Redesigning a minibinder for ribosomal protein uS10

The target was small ribosomal subunit protein uS10 from Synechocystis sp.

Target sequence: MATLQQQKIRIRLKAFDRRLLDTSCDKIVDTANRTNAAAVGPIPLPTKRKIYCVLRSPHVDKDSREHFETRTHRRIIDIYQPSSKTIDALMKLDLPAGVDIEVKL

Starting binder: SEEAKDAAEIATARREEREAKSTAALRHLRIQTKVRIVLWGLLIRMYRNAGERLPLARLQRAYQRYRRMLRRVERELERRRRQ

In silico complex, binder last:
């Protein structure tokens, strides 16, 4: 297998806000298409759930506890055959607050 | 010129840094800067592999400027955490 990261870029996106995540994915896919690279995805990954319990009162009645759930939505986008134009456009892309993005080669 | 384009992009990023007064804004800038550093490094690799020598020094200077910005942002975030 060649060491050519120029053949594929994998972008992982995470956010608590599903709508914001999907909007960011759309921007990335559009950017790849505008620069004649092939975008595959967004591919949904399993949502990470975290449950924690908060006492409503400091003078504890365990029957009055509240449960909160946070959900981290995740997506992967693969961009094939990226050109220097594709990379330039991705660098200029304005990423919204609240979306965590990681680029892997 | 390509060097003027690089300087304009870096000046924009420095303005974003100056304007990032909230801790949430700085965390956002950290993410953006990390992405730019990875992509800039990929661009340098592509030009090096293609044997294009003329843009490499320009690209490497821009890359180092983004790395310095990341260090500044991370230091400021750490300073705020200690407050």
């Amino acid at each position: 297998m060649a060491t050519l990261q120029q053949q594929k870029i994998r972008i992982r996106l995470k956010a608590f806000d599903r709508r914001l995540l999907d909007t960011s994915c759309d921007k990335i896919v559009d950017t790849a298409n505008r620069t004649n690279a092939a975008a595959v995805g967004p591919i949904p990954l399993p949502t990470k759930r975290k449950i924690y319990c908060v006492l409503r009162s400091p003078h504890v009645d365990k029957d009055s506890r509240e449960h909160f759930e946070t959900r981290t939505h995740r997506r992967i986008i693969d961009i094939y055959q990226p050109s220097s134009k594709t990379i330039d456009a991705l660098m200029k892309l304005d990423l919204p607050a609240g979306v965590d993005i990681e680029v892997k080669l | 010129s390509e060097e003027a384009k690089d300087a304009a992009e870096i000046a924009t990023a420095r303005r974003e840094e100056r304007e990032a007064k909230s801790t949430a804004a700085l965390r956002h800038l950290r993410i953006q800067t990390k992405v730019r550093i990875v992509l800039w490094g990929l661009l340098i690799r592509m030009y090096r592999n293609a044997g294009e020598r003329l843009p490499l020094a320009r690209l490497q200077r821009a890359y180092q400027r983004y790395r310095r910005m990341l260090r500044r942002v991370e230091r400021e975030l750490e300073r705020r955490r200690r407050q």

None of these binders was made or tested, so all structures and effects on binding are predictions.

Variant 1. H28R, Q32K and M46L, all in the binder's second helix, were together predicted to weaken binding. In the starting design, H28 had hydrogen-bonded to the backbone of target L95, Q32 had hydrogen-bonded to target D94, and M46 had rested against target S83 and I87. The variant could not be placed reliably on the target, and no single replacement could be blamed. The starting design remained the parent, the best design so far and the base for the next variant.

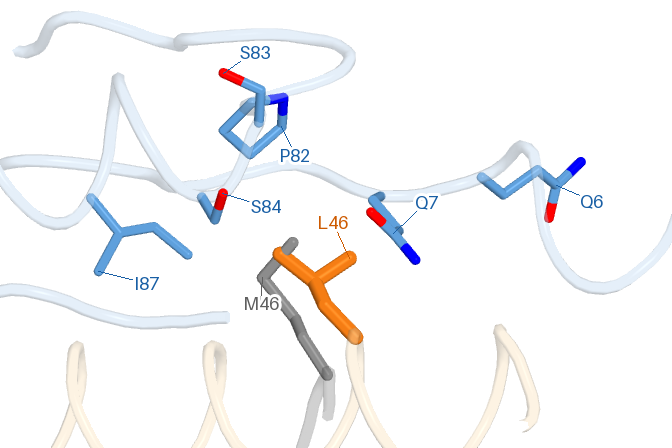
M46L near target S83, S84 and I87, with the old side chain in gray, the new one in orange and target residues in blue. Only one of the repeated predictions is pictured each time, with dashes for its possible hydrogen bonds; a bond that most other predictions lack is treated as absent in the text.

Variant 2. With I31T, in the second helix, predicted affinity stayed about the same. Isoleucine had leaned on target D100, whereas threonine hydrogen-bonded to it and touched target I101. Threonine keeps a branched shape while adding a hydroxyl, so the new bond may have made up for the smaller nonpolar surface. The parent was kept.

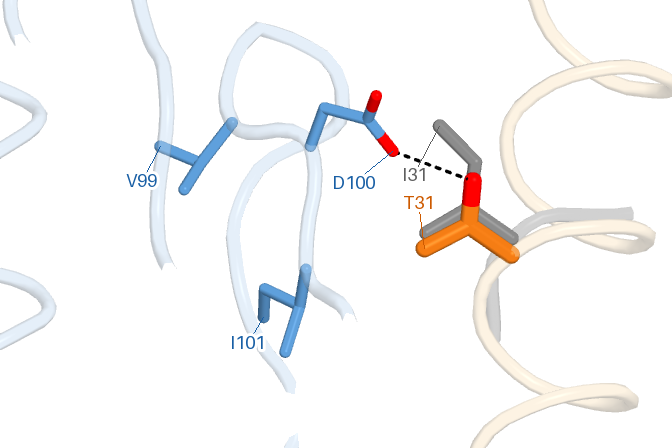
I31T beside target V99, D100 and I101.

Variant 3. Y66R, in the third helix, left predicted binding essentially unchanged. Neither tyrosine nor arginine made lasting contact with the target, which probably explains why exchanging an aromatic ring for a positive charge mattered so little. The parent stayed as it was.

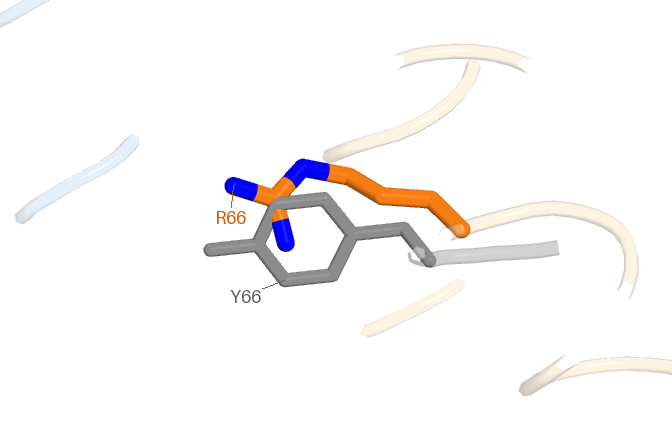
Y66R, with no target residue near enough to be drawn.

Variant 4. The replacement R45Y, in the second helix, was predicted to weaken binding and was dropped. Arginine had only grazed L105, the target's last residue, and with tyrosine the binder's position became uncertain. So faint an original contact does not explain the loss, though a rigid ring may be harder to accommodate here than a flexible, charged chain.

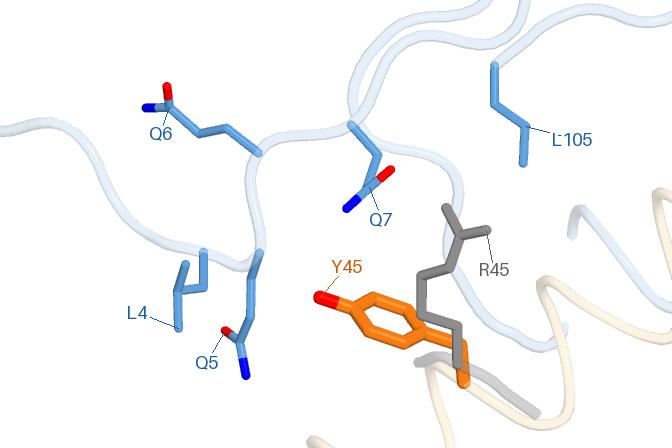
R45Y near target L4, Q5, Q6, Q7 and L105.

Variant 5. After N49L, farther along the same helix, predicted affinity held roughly level. Asparagine had no consistent partner, while leucine reached target L4, as did the binder's M46. Two leucines make a reasonable hydrophobic pair, but this contact near the start of the target chain apparently added little. The replacement was not kept.

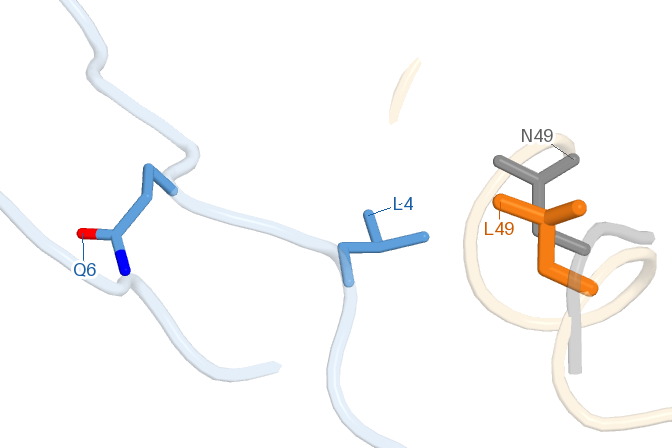
N49L alongside target L4 and Q6.

Variant 6. The variant carrying L39F, in the second helix, was predicted to bind worse and was set aside. Leucine had nestled among I87, L90 and M91, a hydrophobic patch on a target helix. No dependable model of the complex emerged with phenylalanine. It is also hydrophobic, so the likely problem was fitting a larger, flatter side chain into a space that leucine already filled.

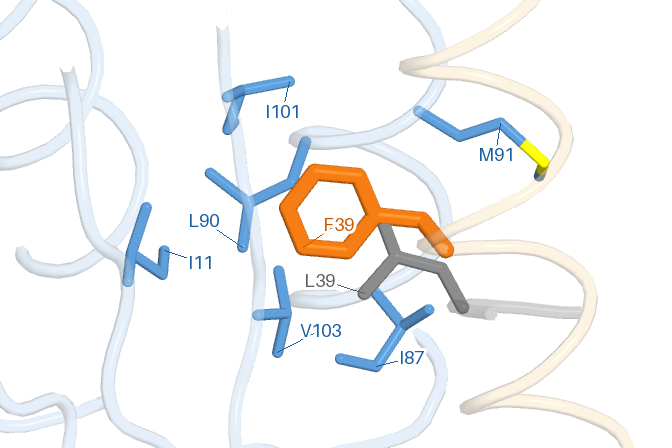
L39F among target I87, L90, M91, I101 and V103.

Variant 7. L43F made the same exchange one helical turn along, and predicted affinity fell. Leucine had lain against target S84 and I87, but the variant's placement was too uncertain to assign new contacts. This position, too, may have lacked room for a ring against the target helix. The parent kept its leucine.

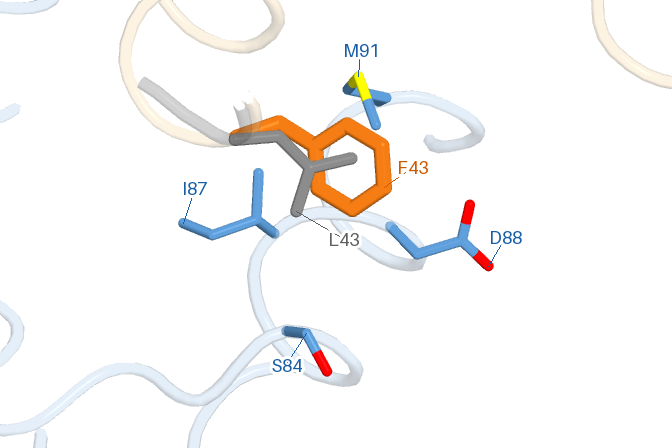
L43F facing target S84, I87, D88 and M91.

Variant 8. Q32V, in the second helix, was predicted to strengthen binding. Glutamine's hydrogen bond to target D94 gave way to a nonpolar contact between valine and target L95, and the binder's L43 gained contact with target M91. An exposed hydrogen bond competes with water and often contributes little, so covering part of a loop leucine may have been the better trade. This variant became the parent.

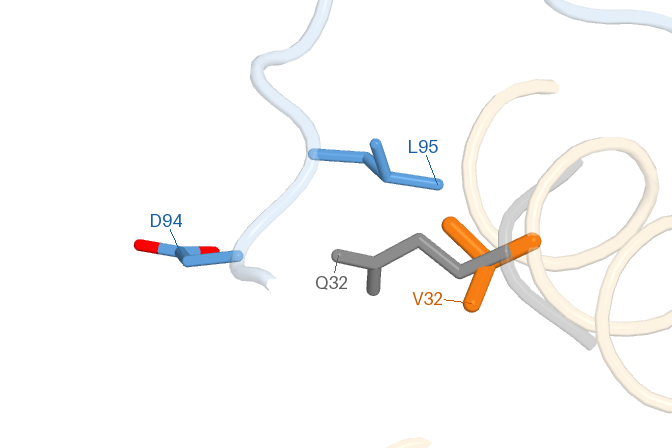
Q32V next to target D94 and L95.

Variant 9. With I31R, W40R and N49Q together in the second helix, predicted binding was weaker. R31 formed salt bridges with target D100 and E102, R40 lay against target M91 as tryptophan had, and Q49 gave a previously unengaged position a hydrogen bond to target Q5. However, the binder's H28 no longer rested on target L95 and P96, and V32 lost its contact with L95. The new polar links may not have repaid a looser fit along that loop. None of these replacements was kept.

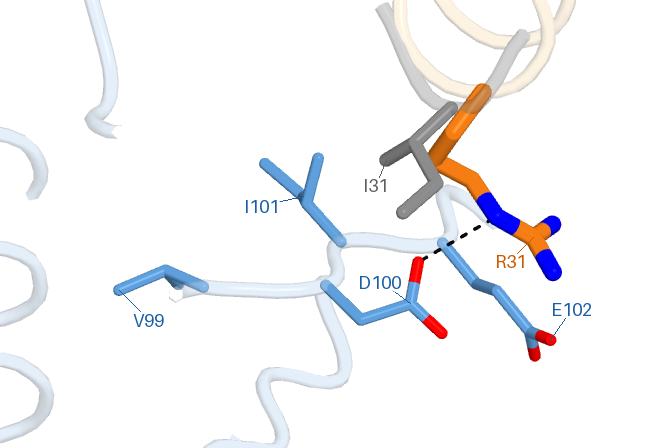
I31R with target V99, D100, I101 and E102.

Variant 10. When I31R was made alone, predicted affinity fell sharply. Isoleucine had sat against target D100 and I101, and with arginine no reliable bound arrangement was found. A positive charge near an aspartate looks attractive, but this spot beside a target strand seemed to suit a more compact side chain. The parent was unchanged.

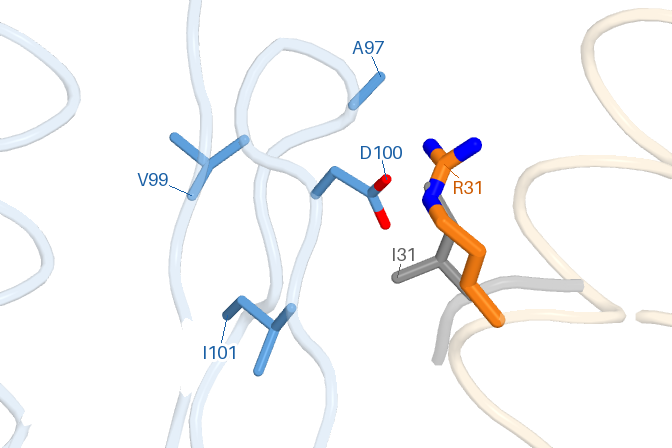
I31R near target A97, V99, D100 and I101.

Variant 11. A variant combining I31A, V32K and T33L in the second helix was predicted to bind worse. Alanine only brushed target D100 and I101, where isoleucine had made fuller contact. Lysine exchanged valine's contact with target L95 for a salt bridge to D94, while position 33 stayed out of the interface. Despite new hydrogen bonds from the binder's R36 and R45, H28 lost its own to the backbone of target L95, again suggesting a cost to disturbing that loop. The variant was discarded.

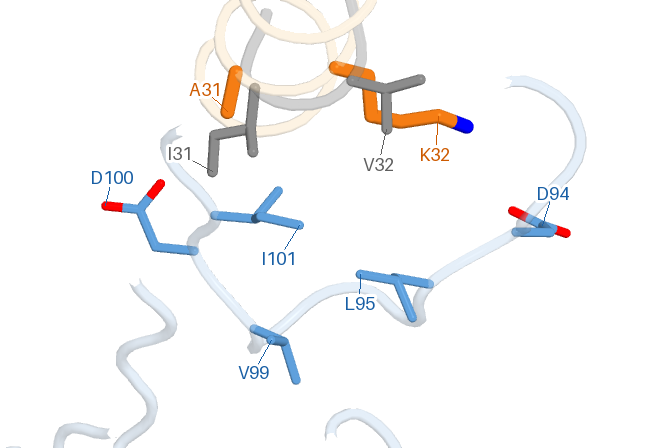
I31A and V32K beside target D94, L95, D100 and I101.

Variant 12. With W40F, in the second helix, predicted affinity rose. Both aromatic side chains lay against target M91, but with phenylalanine the binder's M46 and Y47 also reached target S84. The smaller ring may have preserved a favorable pairing with methionine while letting the helix settle more snugly. This variant, carrying Q32V and W40F, became the parent.

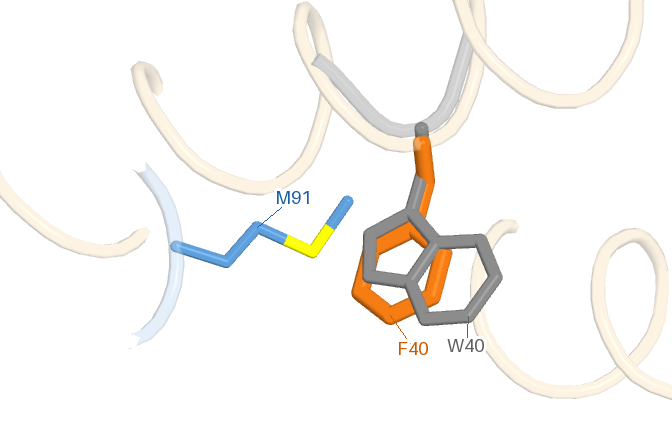
W40F beside target M91.

Variant 13. Together, the second-helix replacements I31G, V32I and V35I were predicted to weaken binding greatly. Glycine gave up the contact with target D100 and scarcely reached I101. Positions 32 and 35 both lost target L95, although I35 still met I101 and V103, and the binder's H28 lost its hydrogen bond to the target backbone. Glycine may have destabilized the helix, or the larger isoleucines may have displaced the target loop, but their effects could not be separated. The parent was retained.

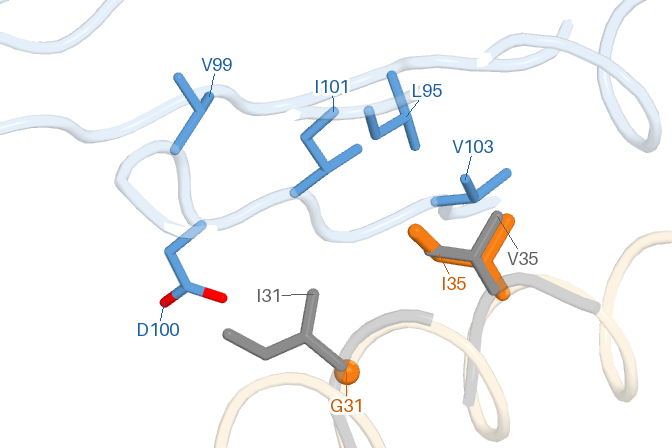
V35I and I31G with target L95, D100, I101 and V103.

Variant 14. For H28R, V35I and M46L, spread along the second helix, predicted binding was much weaker. In the parent, H28 had held the target loop from L95 to A97, V35 had touched target L95, I101 and V103, and M46 had reached a patch including target P82, S83, S84 and I87. The new model was too uncertain to show which change mattered, and none was carried forward.

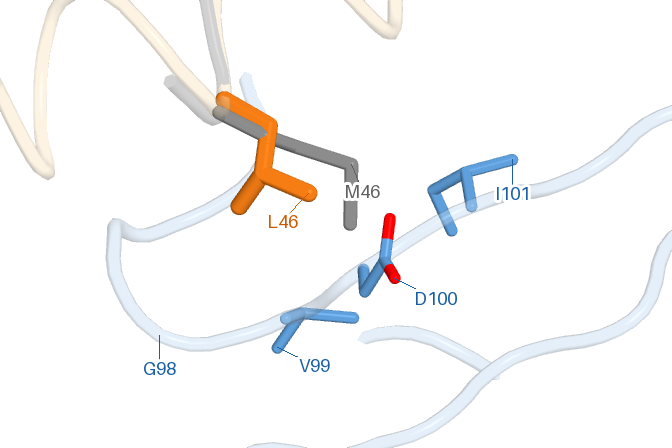
M46L, with the old binder overlaid on the new pose and target G98, V99, D100 and I101 drawn.

Variant 15. The single replacement L42M, in the second helix, made predicted affinity fall steeply. Leucine had contacted target L105 in the parent, and also I9 and I87 in the starting design. The methionine variant had no trustworthy placement. Since both residues are hydrophobic and similar in size, leucine's branched, less flexible shape may be what this site needed. Leucine stayed.

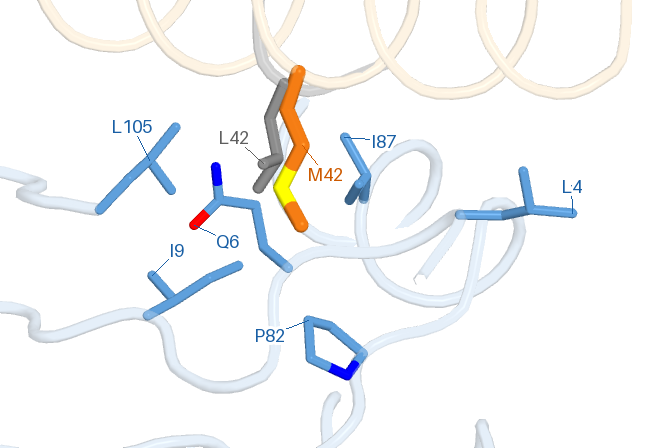
L42M among target I9, P82, I87 and L105.

Variant 16. With I31V, V35S and L43N in its second helix, the binder was predicted to bind far worse. I31 had touched target D100, V35 had met target L95, I101 and V103, and L43 had lain against target S84, I87 and M91. New contacts could not be assigned with confidence. Putting polar serine and asparagine against largely hydrophobic surfaces was a plausible cause, though neither was tried alone. The parent stood.

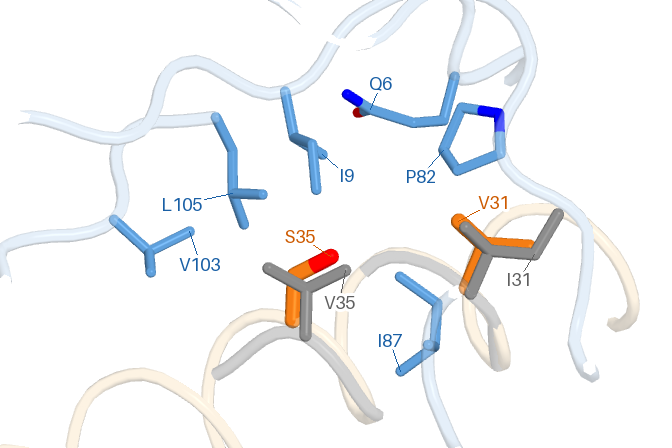
V35S and I31V, with the old binder overlaid on the new pose and target I9, I87, V103 and L105 drawn.

Variant 17. E3A, I31T and R53A, in the first, second and third helices respectively, were jointly predicted to strengthen binding. Positions 3 and 53 had no persistent target contact before or after, and threonine only skimmed target V99, D100 and I101, where isoleucine had rested on D100. These contacts do not explain the gain, and I31T alone had made little difference in an earlier parent. All three replacements passed into the new parent.

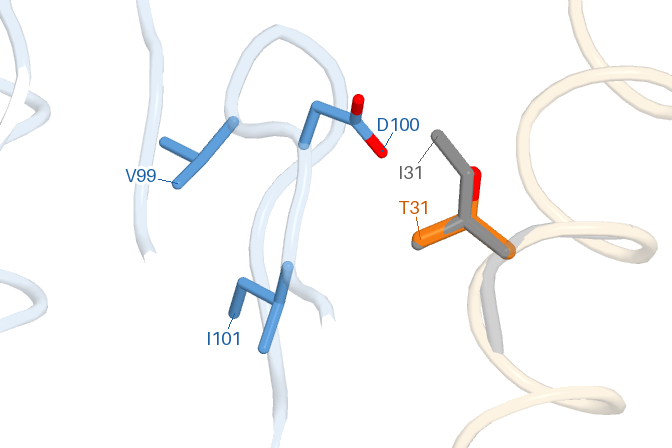
I31T near target V99, D100 and I101.

Variant 18. With V32M in the second helix and A62G and Y66R in the third, predicted binding was slightly stronger. Valine no longer had a regular partner in this parent, and methionine made only glancing contact with target L93. Positions 62 and 66 remained outside the interface. Elsewhere, the binder's R36 gained a hydrogen bond to the backbone of target M91, and Y47 gained one to target S84. These may account for the small improvement, but no single replacement could be credited. All three were kept.

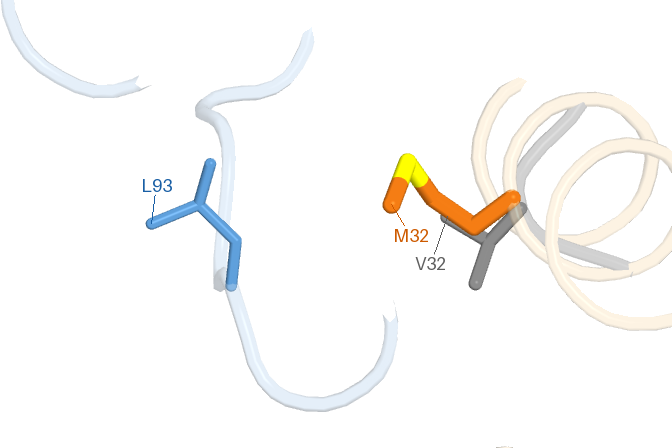
V32M beside target L93.

Variant 18 was the best design overall. It differed from the start by E3A, I31T, Q32M, W40F, R53A, A62G and Y66R, and was predicted to bind far better than the starting binder, with a confidently modelled interface.

Final binder: SEAAKDAAEIATARREEREAKSTAALRHLRTMTKVRIVLFGLLIRMYRNAGEALPLARLQRGYQRRRRMLRRVERELERRRRQ

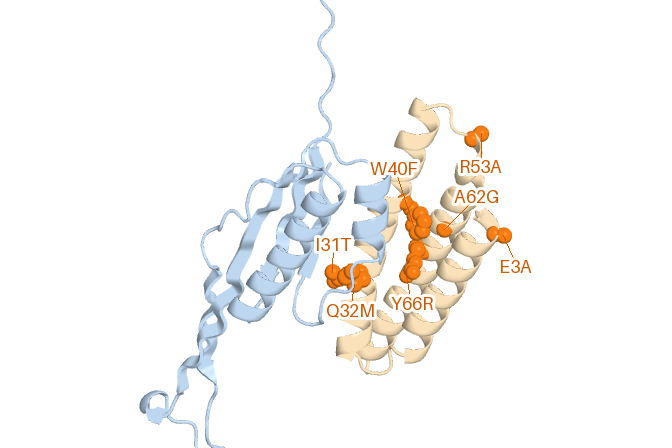
The final complex, with the target in pale blue, the binder in pale orange and side chains that differ from the start as orange spheres.

For this target, the predictions favor one helix laying a closely fitted hydrophobic face across the target's helix and strand. In the final binder, V35 and V38 covered target I101, V103 and L105, while L39, L42 and L43 gathered around target I87, with L39 also reaching L90 and M91. These positions appear to want branched aliphatic side chains. At binder position 40, phenylalanine was preferred to tryptophan against target M91. M46 lay against target S83 and S84, though it was only ever replaced alongside other residues.

Around that core, the predictions favor hydrogen bonds from binder H28 to the backbone of target L95, from R36 to the backbone of target M91, and from Y47 to target S84. Binder position 31 suits a compact branched residue, isoleucine or threonine. Position 32 did well with nonpolar valine and, in a combined variant, methionine.

The predictions argue against aromatic rings at binder positions 39, 43 and 45, methionine at 42 and arginine at 31. Less directly, the combined variants warn against polar residues in the core and against gaining salt bridges to target D94, D100 or E102 at the expense of the fit along the target's L95 loop.